Researcher: An exposed phenylalanine, on a strand among leucines and lysines, marks this site on the DNA repair protein RecO from an Oscillospiraceae bacterium. The binder is a nanobody, numbered sequentially rather than by an antibody scheme.

Target: MVNETQNRITTEALVIKEMKLGESDRLVTLFTRDYGIIRAFAAGAANVKSRRCTATSLLTYSSFTIVKKKDIYKIREAAPIRVFFRLGCDIEQLALAQYFCELSYVFVSSGVPDGEFLRLILNSLHFLTSAKRTPPLLKAVTELRAAAISGYMPDLVACGGCGKFEDRVMYFDPLGGRIYCTGCKPADIRLIPLEPTLLKAMRHIVYSELEKLYSFTLPDDTAKRLADITGEYITLQTDHRFTALDFYNTVKEK

Starting nanobody: QVQLVESGGGLVQPGGSLRLSCAASGSIAGLIITGWYRQAPGEQRESVASMILEAFTIYADSVKGRFTISRDNAKNTVALQMNSLKPEDTAVYYCHAITDWGFSDEEYWGQGTQVTVSS

A model of the two together, with the target as the first chain:
Amino acid sequence: MVNETQNRITTEALVIKEMKLGESDRLVTLFTRDYGIIRAFAAGAANVKSRRCTATSLLTYSSFTIVKKKDIYKIREAAPIRVFFRLGCDIEQLALAQYFCELSYVFVSSGVPDGEFLRLILNSLHFLTSAKRTPPLLKAVTELRAAAISGYMPDLVACGGCGKFEDRVMYFDPLGGRIYCTGCKPADIRLIPLEPTLLKAMRHIVYSELEKLYSFTLPDDTAKRLADITGEYITLQTDHRFTALDFYNTVKEK
Amino acid sequence: QVQLVESGGGLVQPGGSLRLSCAASGSIAGLIITGWYRQAPGEQRESVASMILEAFTIYADSVKGRFTISRDNAKNTVALQMNSLKPEDTAVYYCHAITDWGFSDEEYWGQGTQVTVSS
Repeated sequence: MVNETQNRITTEALVIKEMKLGESDRLVTLFTRDYGIIRAFAAGAANVKSRRCTATSLLTYSSFTIVKKKDIYKIREAAPIRVFFRLGCDIEQLALAQYFCELSYVFVSSGVPDGEFLRLILNSLHFLTSAKRTPPLLKAVTELRAAAISGYMPDLVACGGCGKFEDRVMYFDPLGGRIYCTGCKPADIRLIPLEPTLLKAMRHIVYSELEKLYSFTLPDDTAKRLADITGEYITLQTDHRFTALDFYNTVKEK
Repeated sequence: QVQLVESGGGLVQPGGSLRLSCAASGSIAGLIITGWYRQAPGEQRESVASMILEAFTIYADSVKGRFTISRDNAKNTVALQMNSLKPEDTAVYYCHAITDWGFSDEEYWGQGTQVTVSS
């Protein structure tokens, strides 16, 4: 039996998965400020009247005091800081929020802090749950920025062939992560034409400071097209099937 | 895909012991949760014992001190040692596992093995 004070730490974390164990306990997956993605056991957390119930609920940002035990942590104390998911929340919003949690799970390494990624996800959840930006726009922004800061940054500066910065249409290669002008585009690969508004939006998402990331809007049909492009890009680059994205696509029906 | 096969059930007198074993058709080292449930006739299936990786064990109050769960990753088995058996322990016992193969967890169940405790 491990000494209770051994490996005791305090950190803040977003609950990105929760699982009830037995009648009264939870196993949670936490995106922590200081330790990346970890798993933690919360005794008695399924009791709906306890502060542990709220603090260990999906899409809640909380303060935790935890003790490491082998490859898992035990929660000693928990206090909610912000609840992103409320009763009566739109199913589309919930599905997209769960997709953002899956992005975290895929890109963030266990035991490695990633404050920039955590700030991205918390900000995206804020704008989503406060209805300050539309779901397609937030999907596009969050997906492409997540890829850009996680080692899958596309090169959107200039044409990959000739170095031209602008053309009437630039062609995006989602597998290769680069753009081409009309004169340089390869004939035998998948290319997505980008009119200037789409290219400008993508450059903003990839290259702007985090503080300015959410400072723009797009017409809804343009945001939806952008979200399709960013979704294709992240799927091709990671070679990963995002099950929460599949669910979001099912429930977003108009 | 994981297949779970239980063995070790049977008829035993009150106060007796049985050891259940669950063999997995893959490495159990990647399973987050391994455990045992039971279901008596006309009743809901209930958790008996669970092991979270090799770090934590959880027992139902009715079996604490009498039952012990263990796992052997090299043999891909999970065992339940049941001592001081009572007639109320009579049930079908199911091996249970949860994988962490992605963001969405998957549950697996064995076919069950009958344990009967009768005087």

Modeller: Every structure and binding outcome here is a computed prediction, with no experimental measurement behind it. The nanobody's CDR2 loop covers that phenylalanine, target F41, and nearby L21 and L27. CDR3 reaches target K17, R39 and a helix bearing Y105.

Researcher: The first trial is F56Y+I58V. Binder F56 lies against target F41, K69, I72 and K74, and binder I58 against L21 and F41. Does this improve binding, or is it a liability?

Modeller: It's a predicted liability against the parent, meaning the best design so far. No reliable pose emerges, so neither mutation can be singled out.

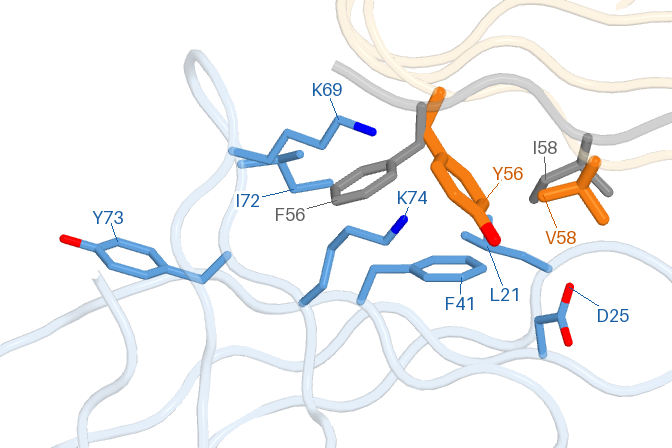
F56Y+I58V near target L21, F41 and K74, with old side chains gray, new ones orange and target residues blue. Only one of the repeated predictions is pictured each time, with dashes for its possible hydrogen bonds; the text follows the consensus of the predictions, so the two can differ.

Researcher: Binder I52 touches target L21, L27 and F41, while binder I98 touches M19. Predict the consequence of I52L+I98N.

Modeller: Probably weaker engagement. L52 keeps target L27 but trades L21 and F41 for I72, and binder F103 loses its backbone hydrogen bond to target K17, though some packing appears elsewhere. N98 still meets target M19, but a polar amide may suit methionine poorly.

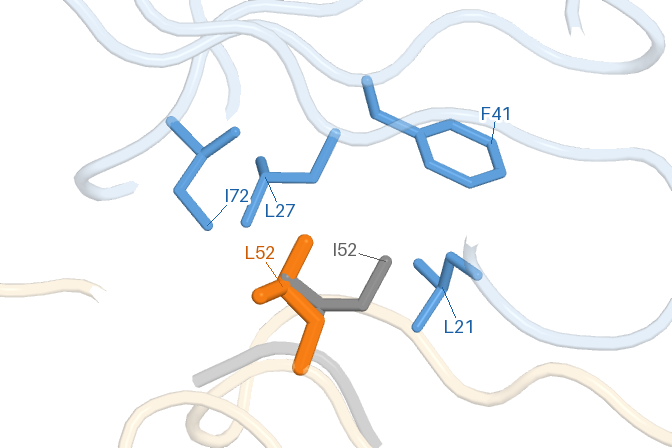
I52L among target L21, L27, F41 and I72.

Researcher: Suppose the pair is I52L+L53V, where binder L53 only grazes target R39 and D71. Is that an upgrade?

Modeller: More of a wash, by prediction, so the parent stays. L52 keeps all three original partners and adds target I72, while V53 makes no lasting contact. Leucine seems tolerable at 52, which casts suspicion on I98N in the previous trial.

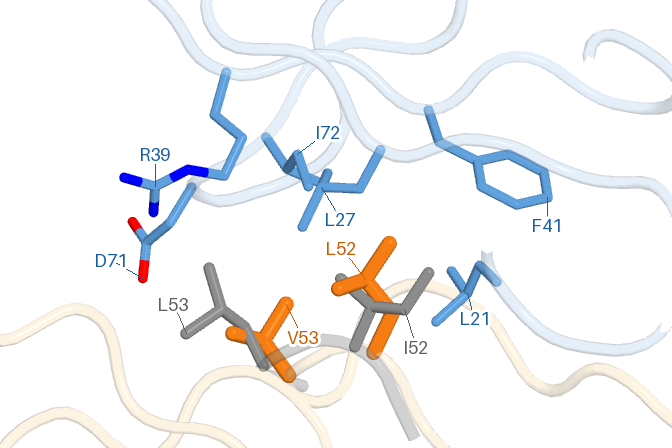
I52L+L53V beside target L27, R39, F41 and D71.

Researcher: What verdict would you give I52F+F103N? Alongside the change at 52, it replaces binder F103, which bonds to target K17 and rests on C101, E102 and Y105.

Modeller: Strongly unfavourable; predicted binding drops far, with no dependable pose. Phenylalanine may crowd position 52, and asparagine probably cannot cover the helix as a ring does.

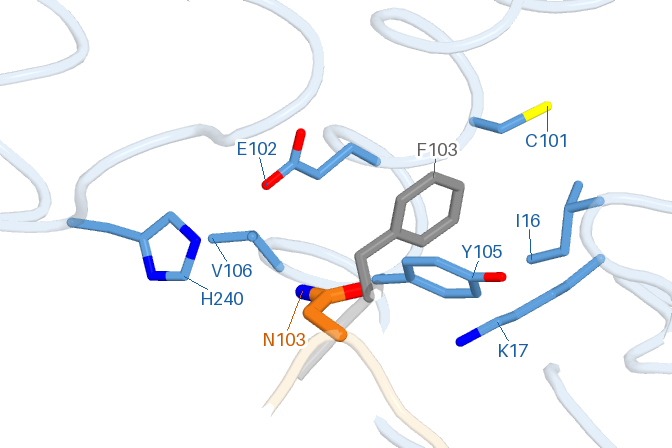
F103N near target K17, C101, E102 and Y105.

Researcher: Does I58S+I98F+D100Q+G102V make the binder stick better? Its I58 and I98 cover target L21, F41 and M19. Its D100 forms a salt bridge with target R39 and a hydrogen bond with Y105, and its G102 brushes K17 and Y105.

Modeller: No, modelled binding is far worse, and the placement is uncertain. Losing the charge facing target R39 is a plausible cause, but four mutations share the result.

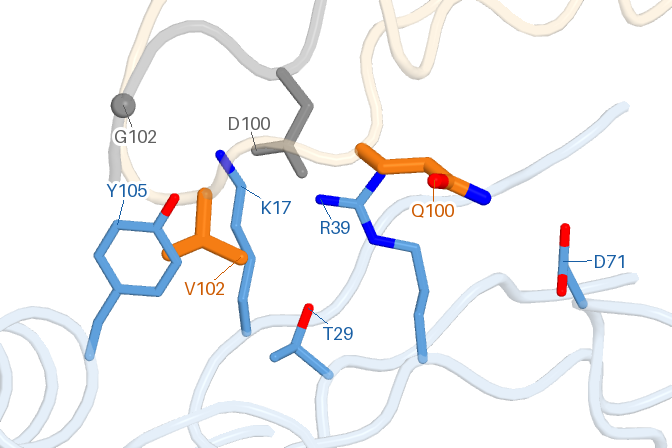
D100Q+G102V near target K17, R39 and Y105.

Researcher: Choose a label for F56Y+S104D: beneficial, detrimental or neutral. Binder F56 has its four partners, and binder S104 hydrogen-bonds to target T243.

Modeller: Detrimental, in the prediction. Y56 retains only target F41, and D104 touches T243 without the hydrogen bond. The added hydroxyl may fit badly among target I72 and the lysine stems, though its effect isn't isolated.

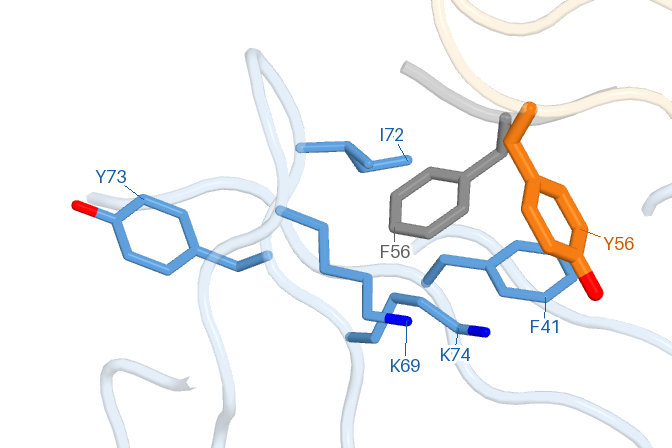
F56Y beside target F41, K69, I72 and K74.

Researcher: In I32P+I52R+L53M+S104L, binder I32 and L53 start with glancing contacts around target R39, I52 sits on the F41 patch, and S104 bonds to target T243. Improvement or liability?

Modeller: A large predicted liability, without a trustworthy pose. Burying arginine among hydrophobic residues is usually costly, and proline could distort CDR1, but both explanations are inferences.

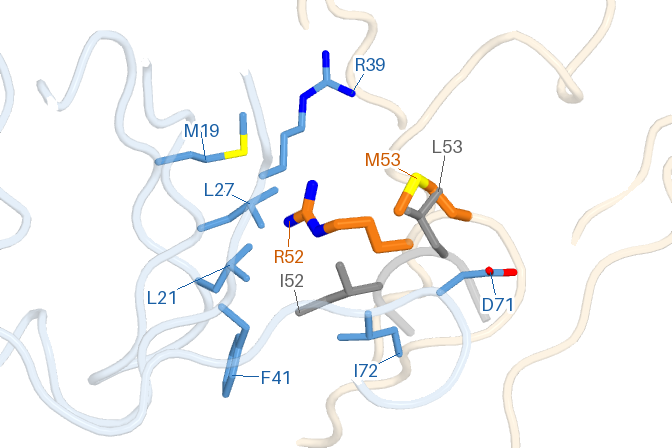
I52R+L53M near target L21, L27, R39 and F41.

Researcher: What follows for engagement from L53Y+F103H? Binder L53 skims target R39 and D71, and F103 lies on the target helix.

Modeller: Probably much weaker engagement. The complex is too uncertain to read contacts from. Histidine is aromatic but smaller and more polar than phenylalanine, which may matter, as may the added bulk at 53.

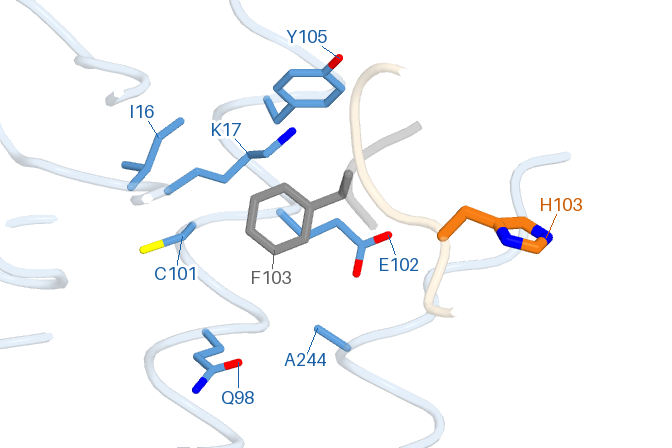
F103H, laid onto the parent's pose, near target I16, C101 and Y105.

Researcher: Would F56Y+D105V be an upgrade? Binder F56 sits by target F41 and I72, while binder D105 pairs with K17 and touches M19.

Modeller: No, a steep computed downgrade, with no settled pose. Valine cannot form the salt bridge, which may compound any cost of tyrosine at 56.

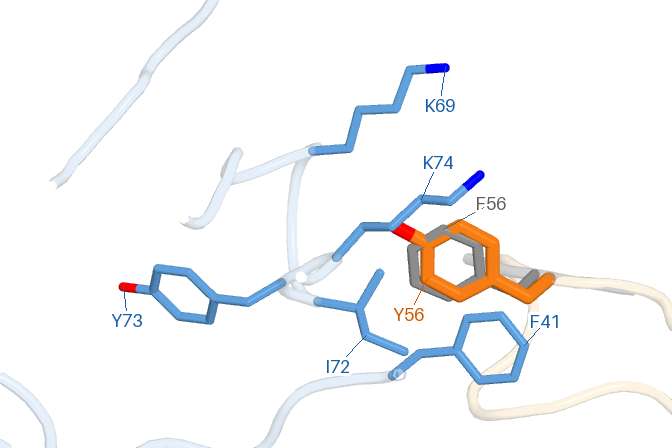
F56Y with target F41, K69, I72, Y73 and K74.

Researcher: Your verdict on G102R+F103L? Binder G102 lightly meets target K17 and Y105, next to where F103 covers the helix.

Modeller: Very unfavourable; expected binding falls sharply, and no clear placement results. Arginine would bring positive charge near target K17, and leucine gives up the flat ring. Either could be responsible.

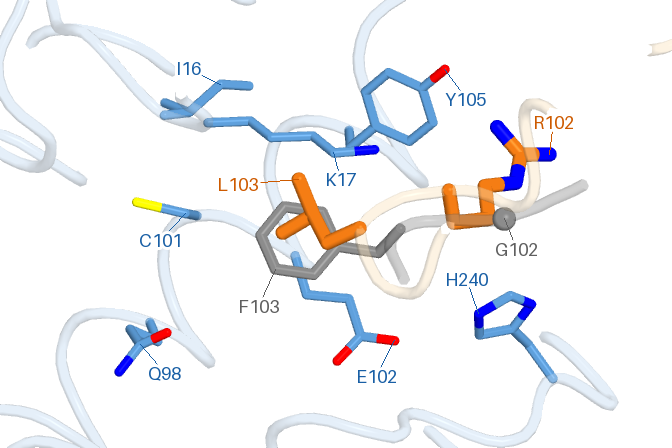
G102R+F103L near target K17, E102 and Y105.

Researcher: Does I58R+S104V help the binder hold on? The old residues touch target L21 and F41, and T243, respectively.

Modeller: No, predicted binding is worse. Without a reliable pose, I can only suggest that arginine suits the hydrophobic patch poorly, or that valine's lack of a hydroxyl costs the bond to target T243.

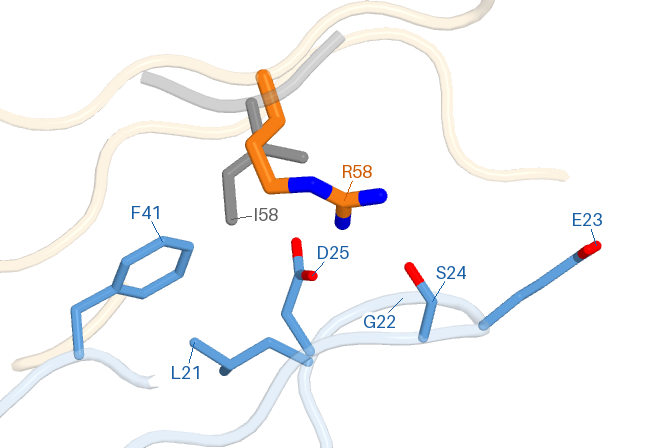
I58R beside target L21, E23, D25 and F41.

Researcher: How would you label I32L+D100E? Binder I32 just reaches target L27 and R39, and D100 bonds to target R39 and Y105.

Modeller: Beneficial, as modelled, and it becomes the parent. L32 now sits against target L27 and R39. E100 keeps the salt bridge but loses the hydrogen bond to target Y105, and binder I52 and L53 gain contact with target I72. Leucine's different branching may fill the space better, though the longer acid could contribute too.

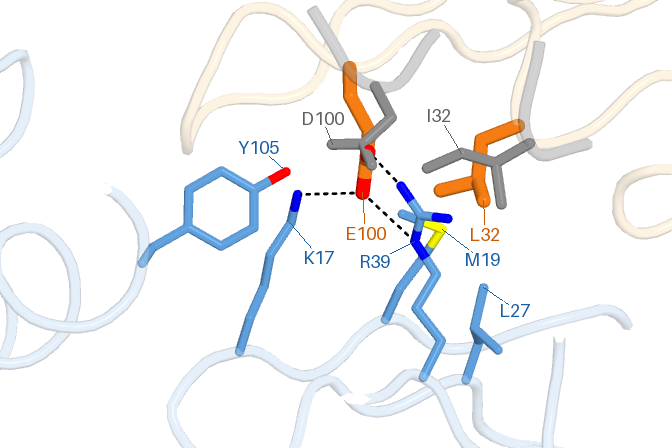
I32L+D100E near target L27, R39 and Y105.

Researcher: In this parent, the backbones of binder E54 and A55 hydrogen-bond to target K70 and K69 respectively, and A55 touches target I72. Is E54D+A55I an improvement or a liability?

Modeller: It improves predicted binding, and both mutations carry forward. The two hydrogen bonds go and D54 only grazes target K70, but I55 lies against K69, K70 and I72. The larger nonpolar contact may outweigh those losses, even with binder D61 now near the like-charged target E23.

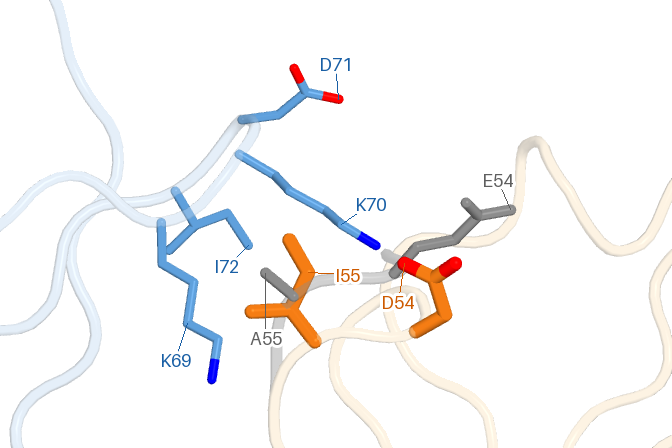
E54D+A55I beside target K69, K70, D71 and I72.

Researcher: Predict the effect of L32I+I33E+I58P+D105R. Binder L32 touches target L27 and R39, I33 touches target M19 and L21, I58 touches target L21 and F41, and D105 pairs with target K17.

Modeller: Probably far weaker engagement, so the parent stands. There is no credible pose, but likely costs include a charge against hydrophobic residues, a backbone-restricting proline, and an arginine facing target K17.

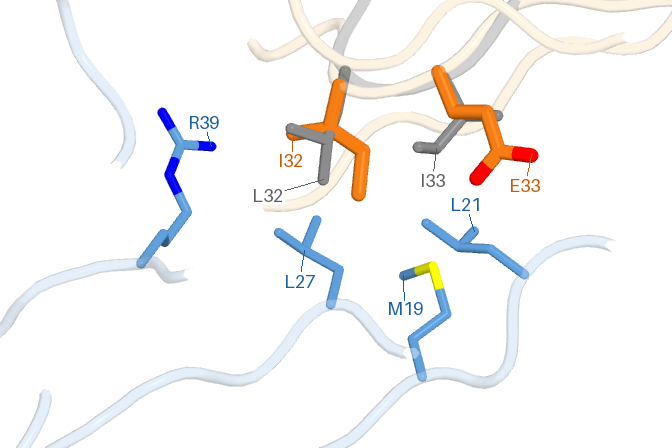
L32I+I33E, laid onto the parent's pose, near target M19, L21, L27 and R39.

Researcher: Suppose G30D+I33V+I52V+S104D goes in. Binder G30 has no stable contact, I33 meets target M19 and L21, I52 meets target L21, L27, F41 and I72, and S104 bonds to target T243. An upgrade?

Modeller: Yes, a predicted upgrade, and the new parent. D104 both hydrogen-bonds to target T243 and rests against it. Yet V33 keeps only target L21, V52 only L27, and D30 has no steady partner, so the contacts don't readily explain the gain. S104D also appeared in a losing pair and cannot take the credit alone.

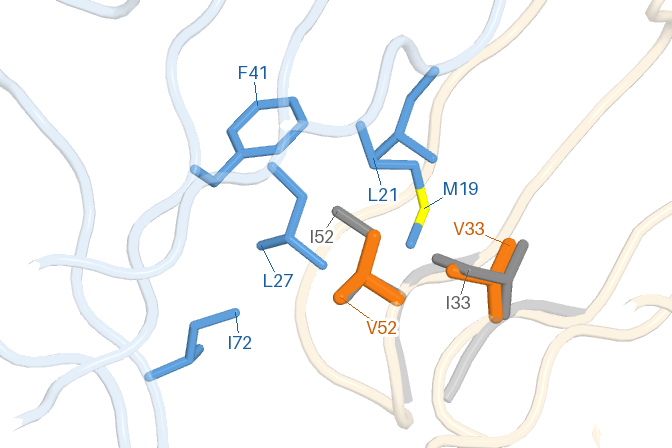
I33V+I52V among target M19, L21, L27, F41 and I72.

Researcher: Which design is best overall?

Modeller: That one, predicted to bind far better than the start, with a confidently modelled interface. It carries G30D+I32L+I33V+I52V+E54D+A55I+D100E+S104D.

Final nanobody: QVQLVESGGGLVQPGGSLRLSCAASGSIADLLVTGWYRQAPGEQRESVASMVLDIFTIYADSVKGRFTISRDNAKNTVALQMNSLKPEDTAVYYCHAITEWGFDDEEYWGQGTQVTVSS

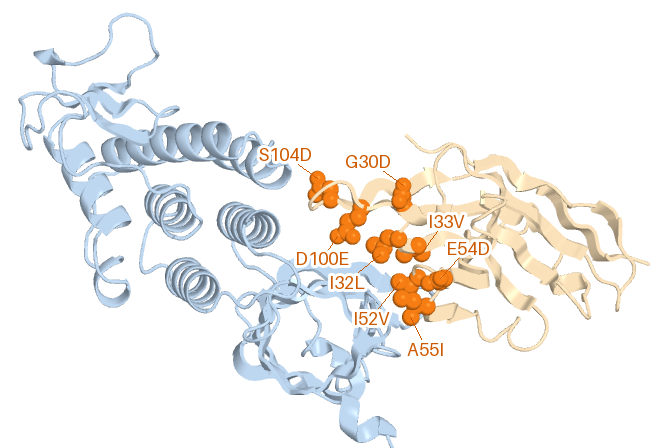
The final complex, with the target pale blue, the binder pale orange and side chains that differ from the start as orange spheres.

Researcher: What does this target want from a binder?

Modeller: The predictions favour hydrophobic cover bordered by acids. Aliphatic side chains at binder 32, 33, 52, 58 and 98 cover target M19, L21, L27 and F41, with valine sufficient at 33 and 52. Binder I55 and F56 lie along target I72 and the neighbouring lysines, and F103 covers the helix at target Y105.

Among the final design's acids, D54 pairs with target K70, E100 with K17 and R39, and D105 with K17. E100 also hydrogen-bonds to target Y105, and D104 to T243.

The predictions disfavour designs with tyrosine at 56, replacements for F103, charges or prolines on the hydrophobic patch, or no acid at 100 or 105. Every trial combines mutations, so each of these preferences remains an inference.